# Fitting a helical minibinder to a sugar-phosphatase

The site on this Bacteroidota sugar-phosphatase posed a mixed chemical problem. Small nonpolar side chains lay near glutamates, a histidine and an arginine, so a binder had to cover greasy surface without stripping water from polar groups and leaving them unpaired.

Target sequence: MKAVIFDMDGVLIDSEPLWKRAEAEVFGGLGVTLSEDLTGQTASMTTKAVTEFWFNLSPWQGPSLQAAEQAVIHRVEELIVSEGRAIDGVIEVLDFFKEKDLKIGLATNSPAYLIPAILNQVGVTKYFDITISAEDEKQGKPHPAVYLTAAKKLQVAPADCLVIEDSVSGLKAAQSAGMKTVWLNIHGLKTEHLQPDVEISSFSELQIKLT

The starting binder, 73 residues forming two helices: MTPEEKRARGREAARFFAEQIRFARKMIGVYRGIVRTEGVPEFRRLAREHIRYYQRALREVLREYRAGKRAAR

Backbone model:
């Protein structure tokens, strides 16, 4: 291994609750009634797709779809700056890879402009050699583009890259890129179809499982 | 749509734009503070980019707000 590439949401920062809260506040403020069943259907969608989903279900007046989408992203940034928390053990893992002289990258489906706010809030900016958002690619995860671009910018072959991911779409993207995979399965999901090279339930397990 | 429903939608839209104006101004202030205190040149540069982003966002929110008021007249 010559490089490790981290996903951002659910790997560096516990951001899913902040995304859910921002969406509820913005769309609720526009008159949408959000149910858990319908919210669950949006779990793997981009913010653009989530915005379109709620608008089609409960059209509002005034703000454009783009304005509503941006309001969600802006609210998430506010919540990140005030409440964002690192995933337990991630800093120790970053130290471990830095000590092993691995190149360290970030690849995310989230908007690029959130990356500095997140890295600053969790205190890990100094570890990353490159950061890539799928918004600059033709397709996001599960398409491999964001991981292939990261490897190219790190000047490392995909076969020498280790990816740390928490999502099915992200693991599929890394596997399609020809990279080794670590599944961070904090929530204990059980699936027989997801075949990562390594599965951990917390970062404290990673150093042992890599040695 | 009933007149009551139309007025409620108008109030929701007005609150949305007011909140976006407040937020953009807050974030400009936050990133101006970072520019003043951040010792790493790259992060100062990124903070300046965020200021410009939110200044542009503020102008766009105001444009949409004014357009919505004219349409409601």
């Amino acid at each position: 291994m010559k490089a490790v590439i981290f996903d951002m949401d659910g790997v560096l920062i516990d951001s899913e609750p902040l995304w859910k809260r921002a969406e509820a506040e913005v769309f609720g403020g526009l008159g949408v009634t959000l149910s858990e069943d319908l919210t669950g259907q949006t779990a793997s969608m981009t913010t653009k797709a989530v915005t379109e989903f709620w608008f089609n279900l409960s059209p509002w007046q005034g703000p454009s779809l783009q304005a509503a989408e941006q309001a969600v992203i802006h609210r998430v940034e506010e919540l990140i700056v005030s409440e964002g928390r690192a995933i337990d053990g991630v800093i120790e893992v970053l130290d471990f890879f830095k000590e092993k002289d691995l190149k360290i990258g970030l690849a995310t489906n989230s908007p690029a402009y959130l990356i500095p706010a997140i890295l600053n809030q969790v205190g890990v900016t100094k570890y990353f050699d490159i950061t890539i958002s799928a918004e600059d690619e033709k397709q996001g995860k599960p398409h491999p583009a964001v991981y292939l671009t990261a490897a190219k910018k790190l000047q490392v072959a995909p076969a020498d890259c280790l990816v740390i991911e928490d999502s099915v779409s992200g693991l599929k993207a890394a596997q399609s890129a020809g990279m080794k995979t670590v599944w961070l399965n904090i929530h204990g999901l059980k699936t027989e179809h997801l075949q990562p090279d390594v599965e951990i339930s917390s970062f404290s397990e990673l150093q042992i499982k890599l040695t | 749509m009933t007149p009551e429903e139309k007025r409620a939608r108008g109030r929701e839209a007005a609150r949305f734009f007011a909140e976006q104006i407040r937020f953009a101004r807050k974030m400009i202030g936050v990133y101006r503070g970072i520019v003043r205190t951040e010792g790493v040149p790259e992060f100062r540069r990124l903070a300046r980019e965020h200021i410009r982003y939110y200044q542009r966002a503020l102008r766009e929110v105001l444009r949409e707000y004014r357009a919505g008021k004219r349409a409601a007249r």

All structures and outcomes here came from computation, and none was measured in an experiment. Each candidate was made from the best design so far, the incumbent, and compared with it. Mutations always refer to the binder.

## The central glutamate and its surroundings

The first candidate combined F43N and Y54T on the second helix. F43 had rested against target T125, while Y54 had touched target H74 and hydrogen-bonded to the central glutamate, E77. I'd call the pair neutral for predicted binding. N43 only grazed T125 and T54 had no stable contact, but binder H50 gained a hydrogen bond to target E77, perhaps compensating. The start remained the incumbent.

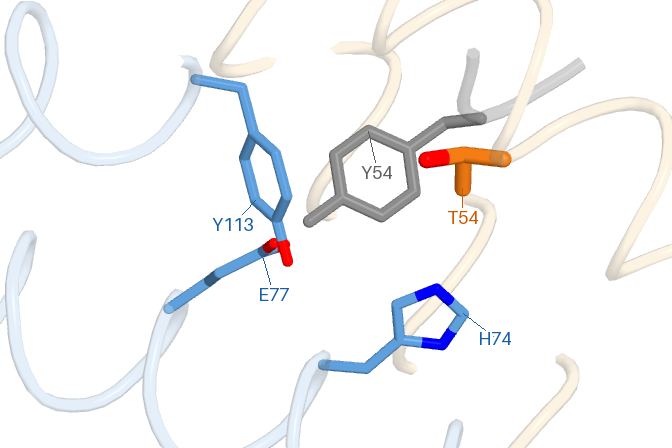
Y54T near target H74, E77 and Y113, with the old side chain gray, the new one orange and target residues blue. These views use one predicted model apiece and draw its polar contacts as dashes; the discussion ignores those that don't recur across predictions.

Next came Y31M with E64I. Y31 had hydrogen-bonded to target E77, and E64 had skimmed target P63, S64 and A67. The variant behaved as a compromised binder in the model. It could not be placed reliably on the target. Losing the tyrosine's contacts was a plausible cause, although E64I could have contributed.

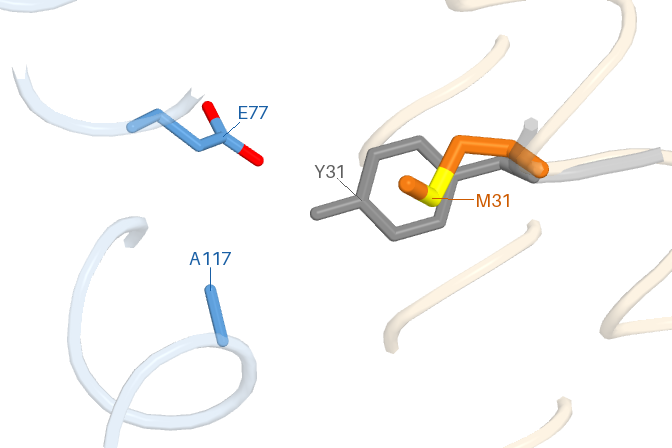
Y31M overlaid on the incumbent's pose, beside target E77 and A117.

## The nonpolar patch

F16G changed a first-helix residue whose ring had nestled among target L30, P63, A67, A68 and A71. Carrying F16G, the binder was expected to attach less firmly. No dependable bound structure emerged. Glycine probably left this nonpolar patch uncovered, and its flexibility may also have loosened the helix.

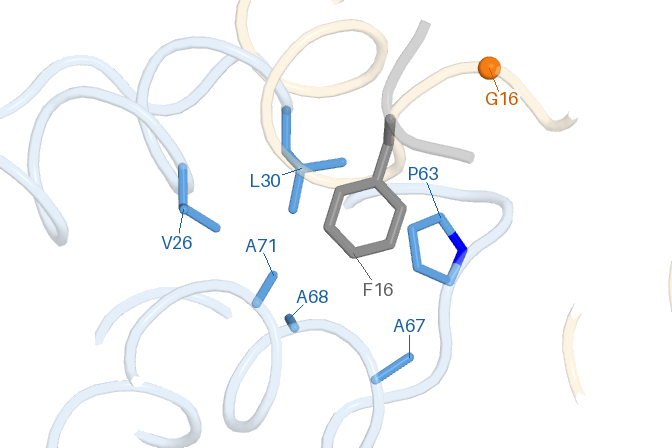
F16G overlaid on the incumbent's pose, among target L30, P63, A67, A68 and A71.

F16D and F17M replaced that same ring and its neighbor, which had leaned on target P63. The prediction for this pair on the target: probable impairment. The binder's placement was again uncertain. Burying aspartate against nonpolar groups would cost it water without supplying a partner, though the effect of F17M could not be separated.

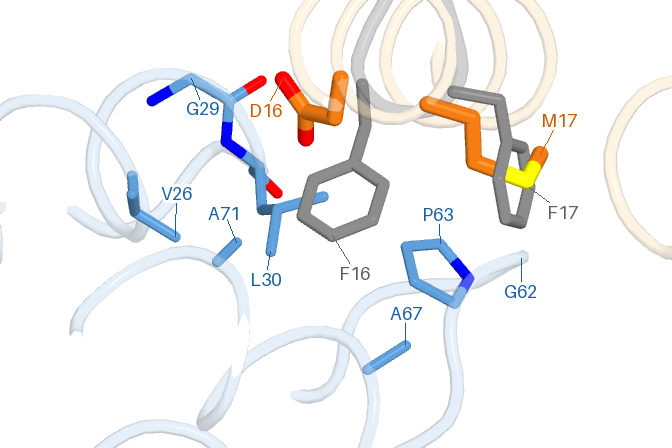
F16D and F17M overlaid on the incumbent's pose, near target L30, P63, A67 and A71.

## The rim and the second helix

E12L came with E38D. E12 had brushed target G29, L30 and G31, while E38, in the loop between the helices, had no lasting contact. I'd call this a winner for predicted binding by a large margin, and it became the incumbent.

L12 still made only glancing contact, but D38 hydrogen-bonded to target N120. Binder Y31 gained packing on target A117, and binder F43 on target I115 and P116. A small shift in seating or the removal of charge at position 12 may have helped, but neither mutation was tested alone.

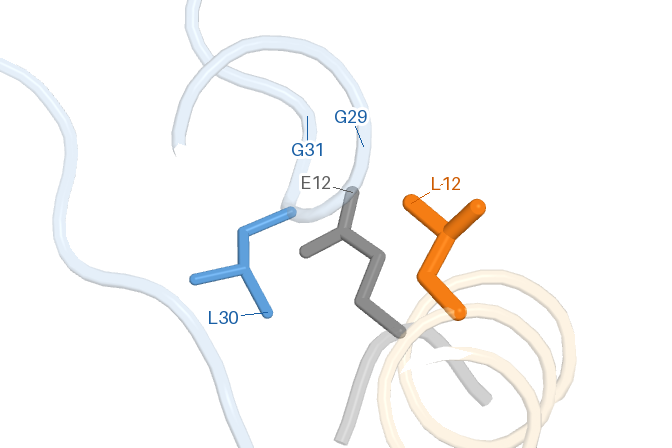
E12L beside target G29, L30 and G31.

I34V and H50R followed. I34 had lightly touched target N120, and H50 had hydrogen-bonded to target E77 while lying against Y113. The variant behaved in the model as a binder equivalent to the incumbent and was not kept. V34 remained peripheral, while R50 made a salt bridge to E77 and a hydrogen bond to Y113. Binder R22 lost its salt bridge to target E78, possibly offsetting these additions.

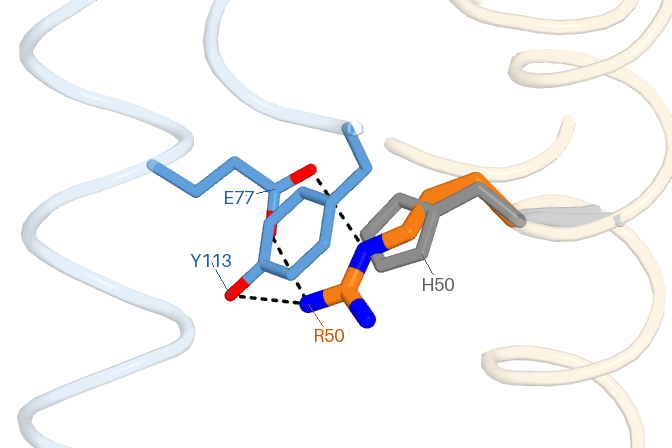
H50R with target E77 and Y113.

A72Q altered a residue near the binder's C terminus that had no regular partner on the target. Carrying it, the binder was predicted to attach with about equal firmness. Glutamine found no partner either, presumably staying in solvent, and the incumbent stood.

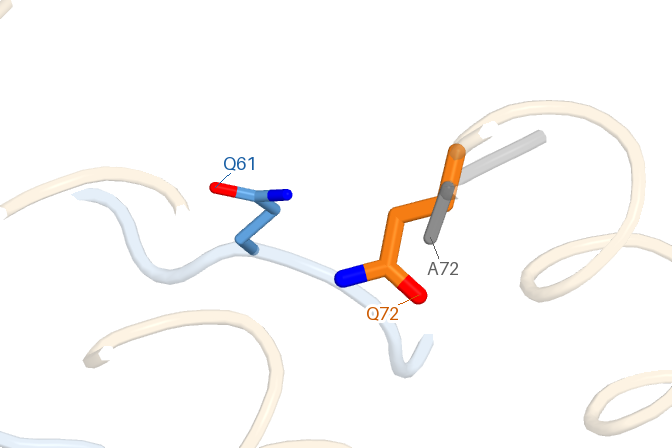
A72Q shown with target Q61.

Y53F removed the hydroxyl from a tyrosine that had both packed against target H74 and hydrogen-bonded to it. Its computed effect on target binding: probable impairment, and a large one. F53 scarcely reached target Q70 and H74, and binder M27 and Y31 lost packing too. The hydroxyl may have held the ring in place, although the first candidate had lost the same bond without apparent cost.

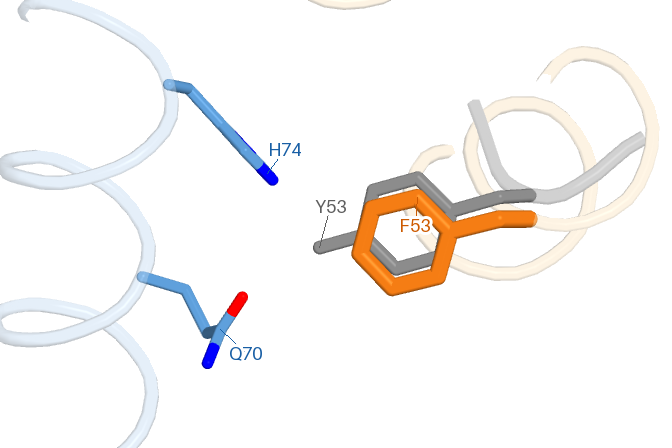
Y53F beside target Q70 and H74.

## The target loop beside the first helix

K6T changed a lysine that had only grazed Q61 in a target loop. I'd call it neutral for predicted binding, and it was not retained. Threonine made equally faint contact, suggesting that little depended on this side chain's length or charge.

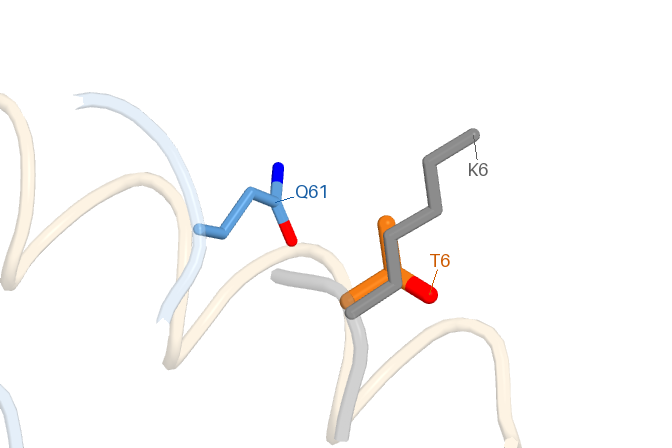
K6T near target Q61.

F17L replaced a ring that had lain across target G62 and P63. The variant behaved as a compromised binder in the prediction. Leucine kept no persistent contact, and new packing between binder F23 and target H74 evidently did not compensate. The loop seemed to need the reach and flat face of the ring.

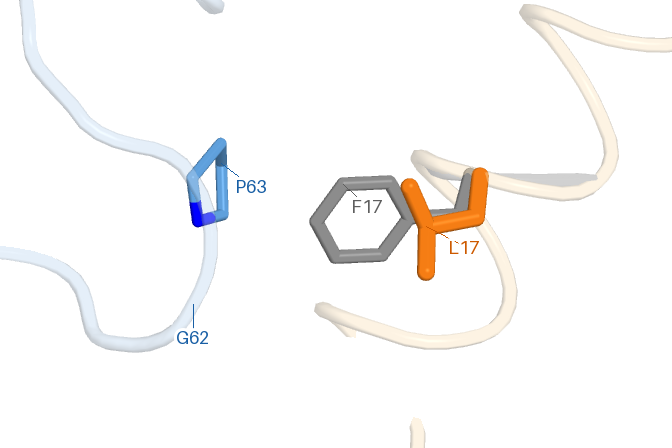
F17L beside target G62 and P63.

## The helical face and its flanks

F23I and F43H arrived together. F23 had rested on target R75 and E78, and F43 on target I115, P116, L119 and T125. Carrying both, the binder was predicted to attach far more firmly, and it became the incumbent.

I23 kept its predecessor's contacts and added target H74, while H43 stayed against P116 and hydrogen-bonded to target T131. Binder Y31 lost its contacts with target E77. A compact side chain may have fitted the target helix better, and histidine offered a ring with polar atoms, but the credit could not be divided.

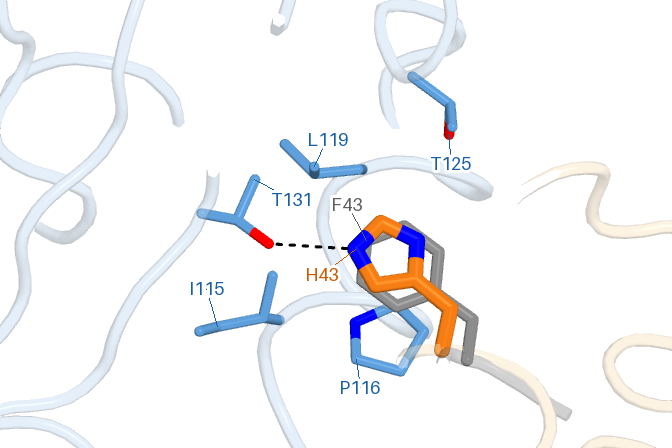
F43H among target I115, P116, L119, T125 and T131.

F16Y was paired with M27K. F16 had covered the nonpolar patch, and M27 had lain against target E77, E78 and V81. The forecast for this pair on the target: probable impairment, by a wide margin. There was no trustworthy pose to inspect. The added hydroxyl may have lacked room or a partner, or lysine may have been costly to bury despite the nearby glutamates.

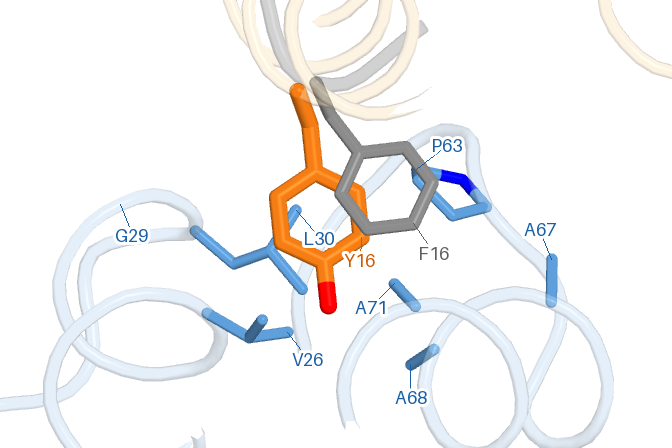
F16Y overlaid on the incumbent's pose, among target L30, P63, A67, A68 and A71.

R9P changed an arginine that had packed against target Q61. I'd call it neutral for modelled binding, so arginine stayed. Proline maintained the contact. It usually disrupts helices, but any distortion this early in the helix may have spared the main interface.

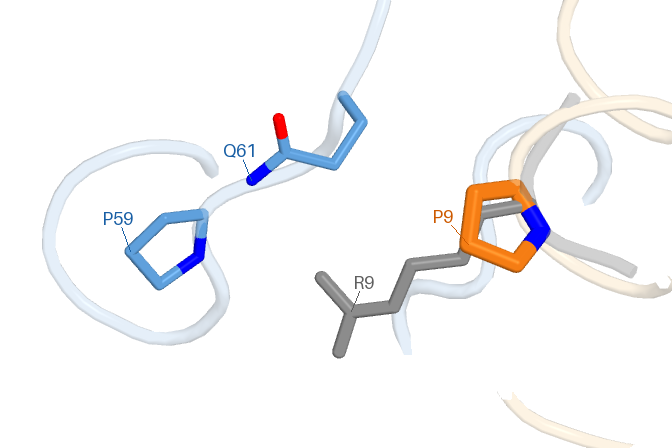
R9P near target P59 and Q61.

L12R and D38S revisited the rim, where L12 had skimmed target G29, L30 and G31 and D38 had hydrogen-bonded to target N120. The variant behaved as the incumbent's equal in predicted binding and was set aside. R12 packed on L30 and G31 and hydrogen-bonded to the L30 backbone, while S38 lost contact. One bond may have replaced the other, or neither mattered much.

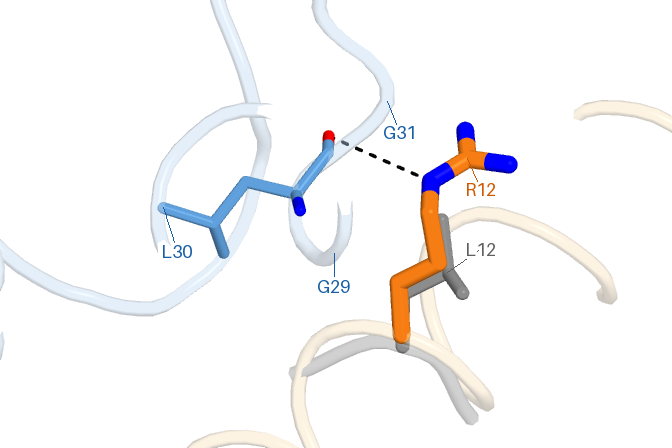
L12R beside target G29, L30 and G31.

## Around the target's histidine and paired glutamates

H50R was then tried alone, replacing the histidine that had hydrogen-bonded to target E77 and touched Y113. Carrying it, the binder was expected to hold about as firmly as before, and H50 stayed. Arginine again formed a salt bridge with E77 and a hydrogen bond with Y113, while binder I34 lost packing on target A117. The cost of dehydrating charged groups may have cancelled the benefit of pairing them.

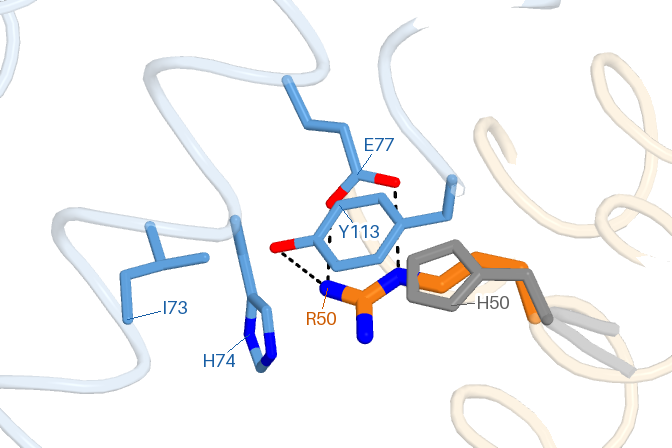
H50R with target I73, H74, E77 and Y113.

Another candidate joined H50R to Y53H, changing both that histidine and the tyrosine bonded to target H74. The pair on the target, as computed: a probable wash, leaving the incumbent in place. R50 repeated its contacts, and H53 packed on H74 while hydrogen-bonding to both it and target Q70. Set beside Y53F, this suggested that position 53 needed a ring able to form hydrogen bonds, though the surrounding sequences differed.

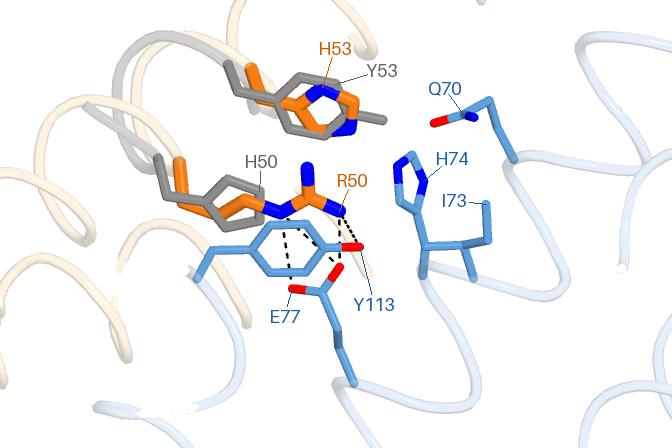
H50R and Y53H near target Q70, H74, E77 and Y113.

L12R was also combined with H50R. L12 had been at the fringe of target G29 to G31, and H50 against target E77 and Y113. I'd call this neutral for predicted binding, and neither mutation was kept. R12 packed on L30 and G31, and R50 made its usual contacts, but binder Y31 lost a hydrogen bond to the target Y113 backbone and binder I34 left target A117. Contacts seemed to have been traded with no net gain.

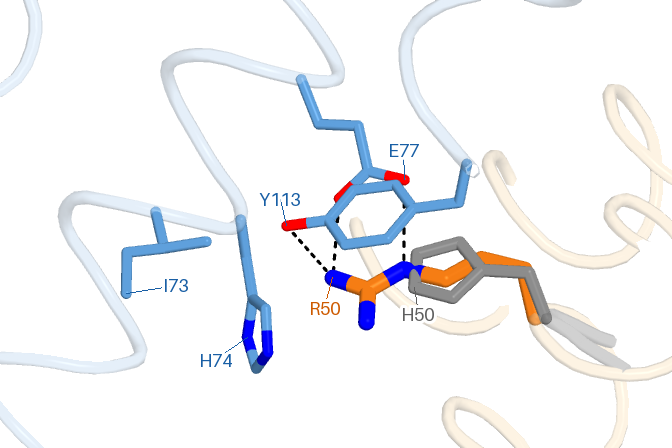
H50R beside target I73, H74, E77 and Y113.

M27L replaced the methionine lying on target E77, E78 and V81. The variant behaved as an improved binder in the model and became the incumbent. L27 touched just the two glutamates. Elsewhere, binder R9 and Y31 gained hydrogen bonds to target Q61 and E77 respectively, binder F17 reached target A67, and binder Q20 lost its bond to target H74. Leucine, being less flexible, may have settled more readily on the glutamates' hydrocarbon stems.

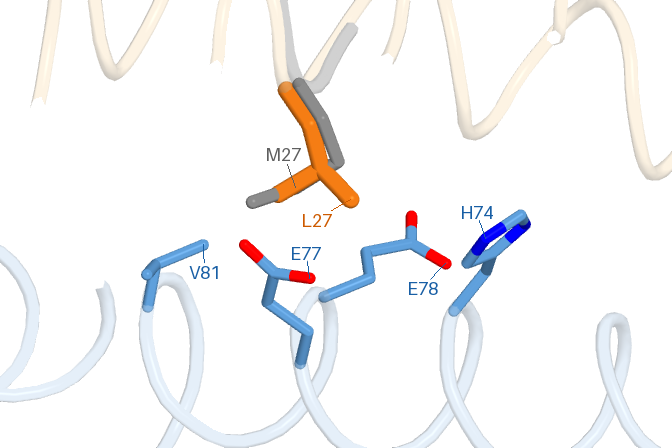
M27L among target H74, E77, E78 and V81.

## The whole interface

That candidate was the best overall. It carried E12L, F23I, M27L, E38D and F43H, and its predicted binding was far better than that of the start.

Final sequence: MTPEEKRARGRLAARFFAEQIRIARKLIGVYRGIVRTDGVPEHRRLAREHIRYYQRALREVLREYRAGKRAAR

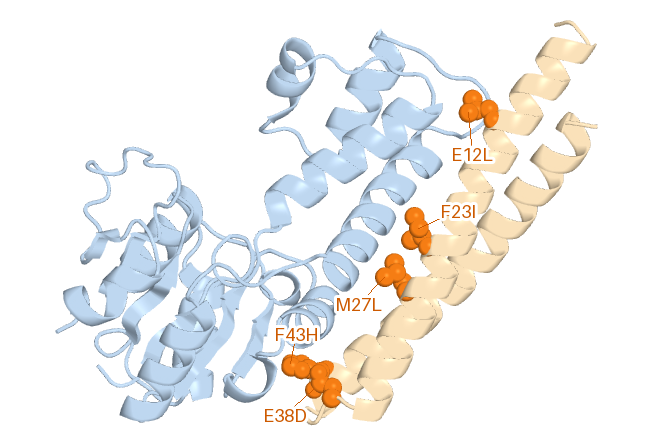
The final complex, with the target pale blue, the binder pale orange and side chains that differ from the start as orange spheres.

The predictions favored phenylalanines at binder positions 16 and 17, covering the target's nonpolar patch and P63. Along the target helix bearing H74, E77 and E78, they favored leucine at binder position 27 and a hydrogen-bonding ring at 53, either tyrosine or, alongside R50, histidine. Binder I23 and H43 were favored as a pair, as were L12 and D38, although the latter pair could be exchanged for arginine and serine. Binder Y31 looked worth keeping near target E77, on the evidence of a double mutation only.

Histidine and arginine served about equally at binder position 50, and the changes at 6, 9 and 72 made little difference. The predictions argued against shrinking F16 or F17 and against a purely nonpolar ring at 53. Less certainly, because those mutations came in pairs, they also argued against polar groups at 16 and lysine at 27.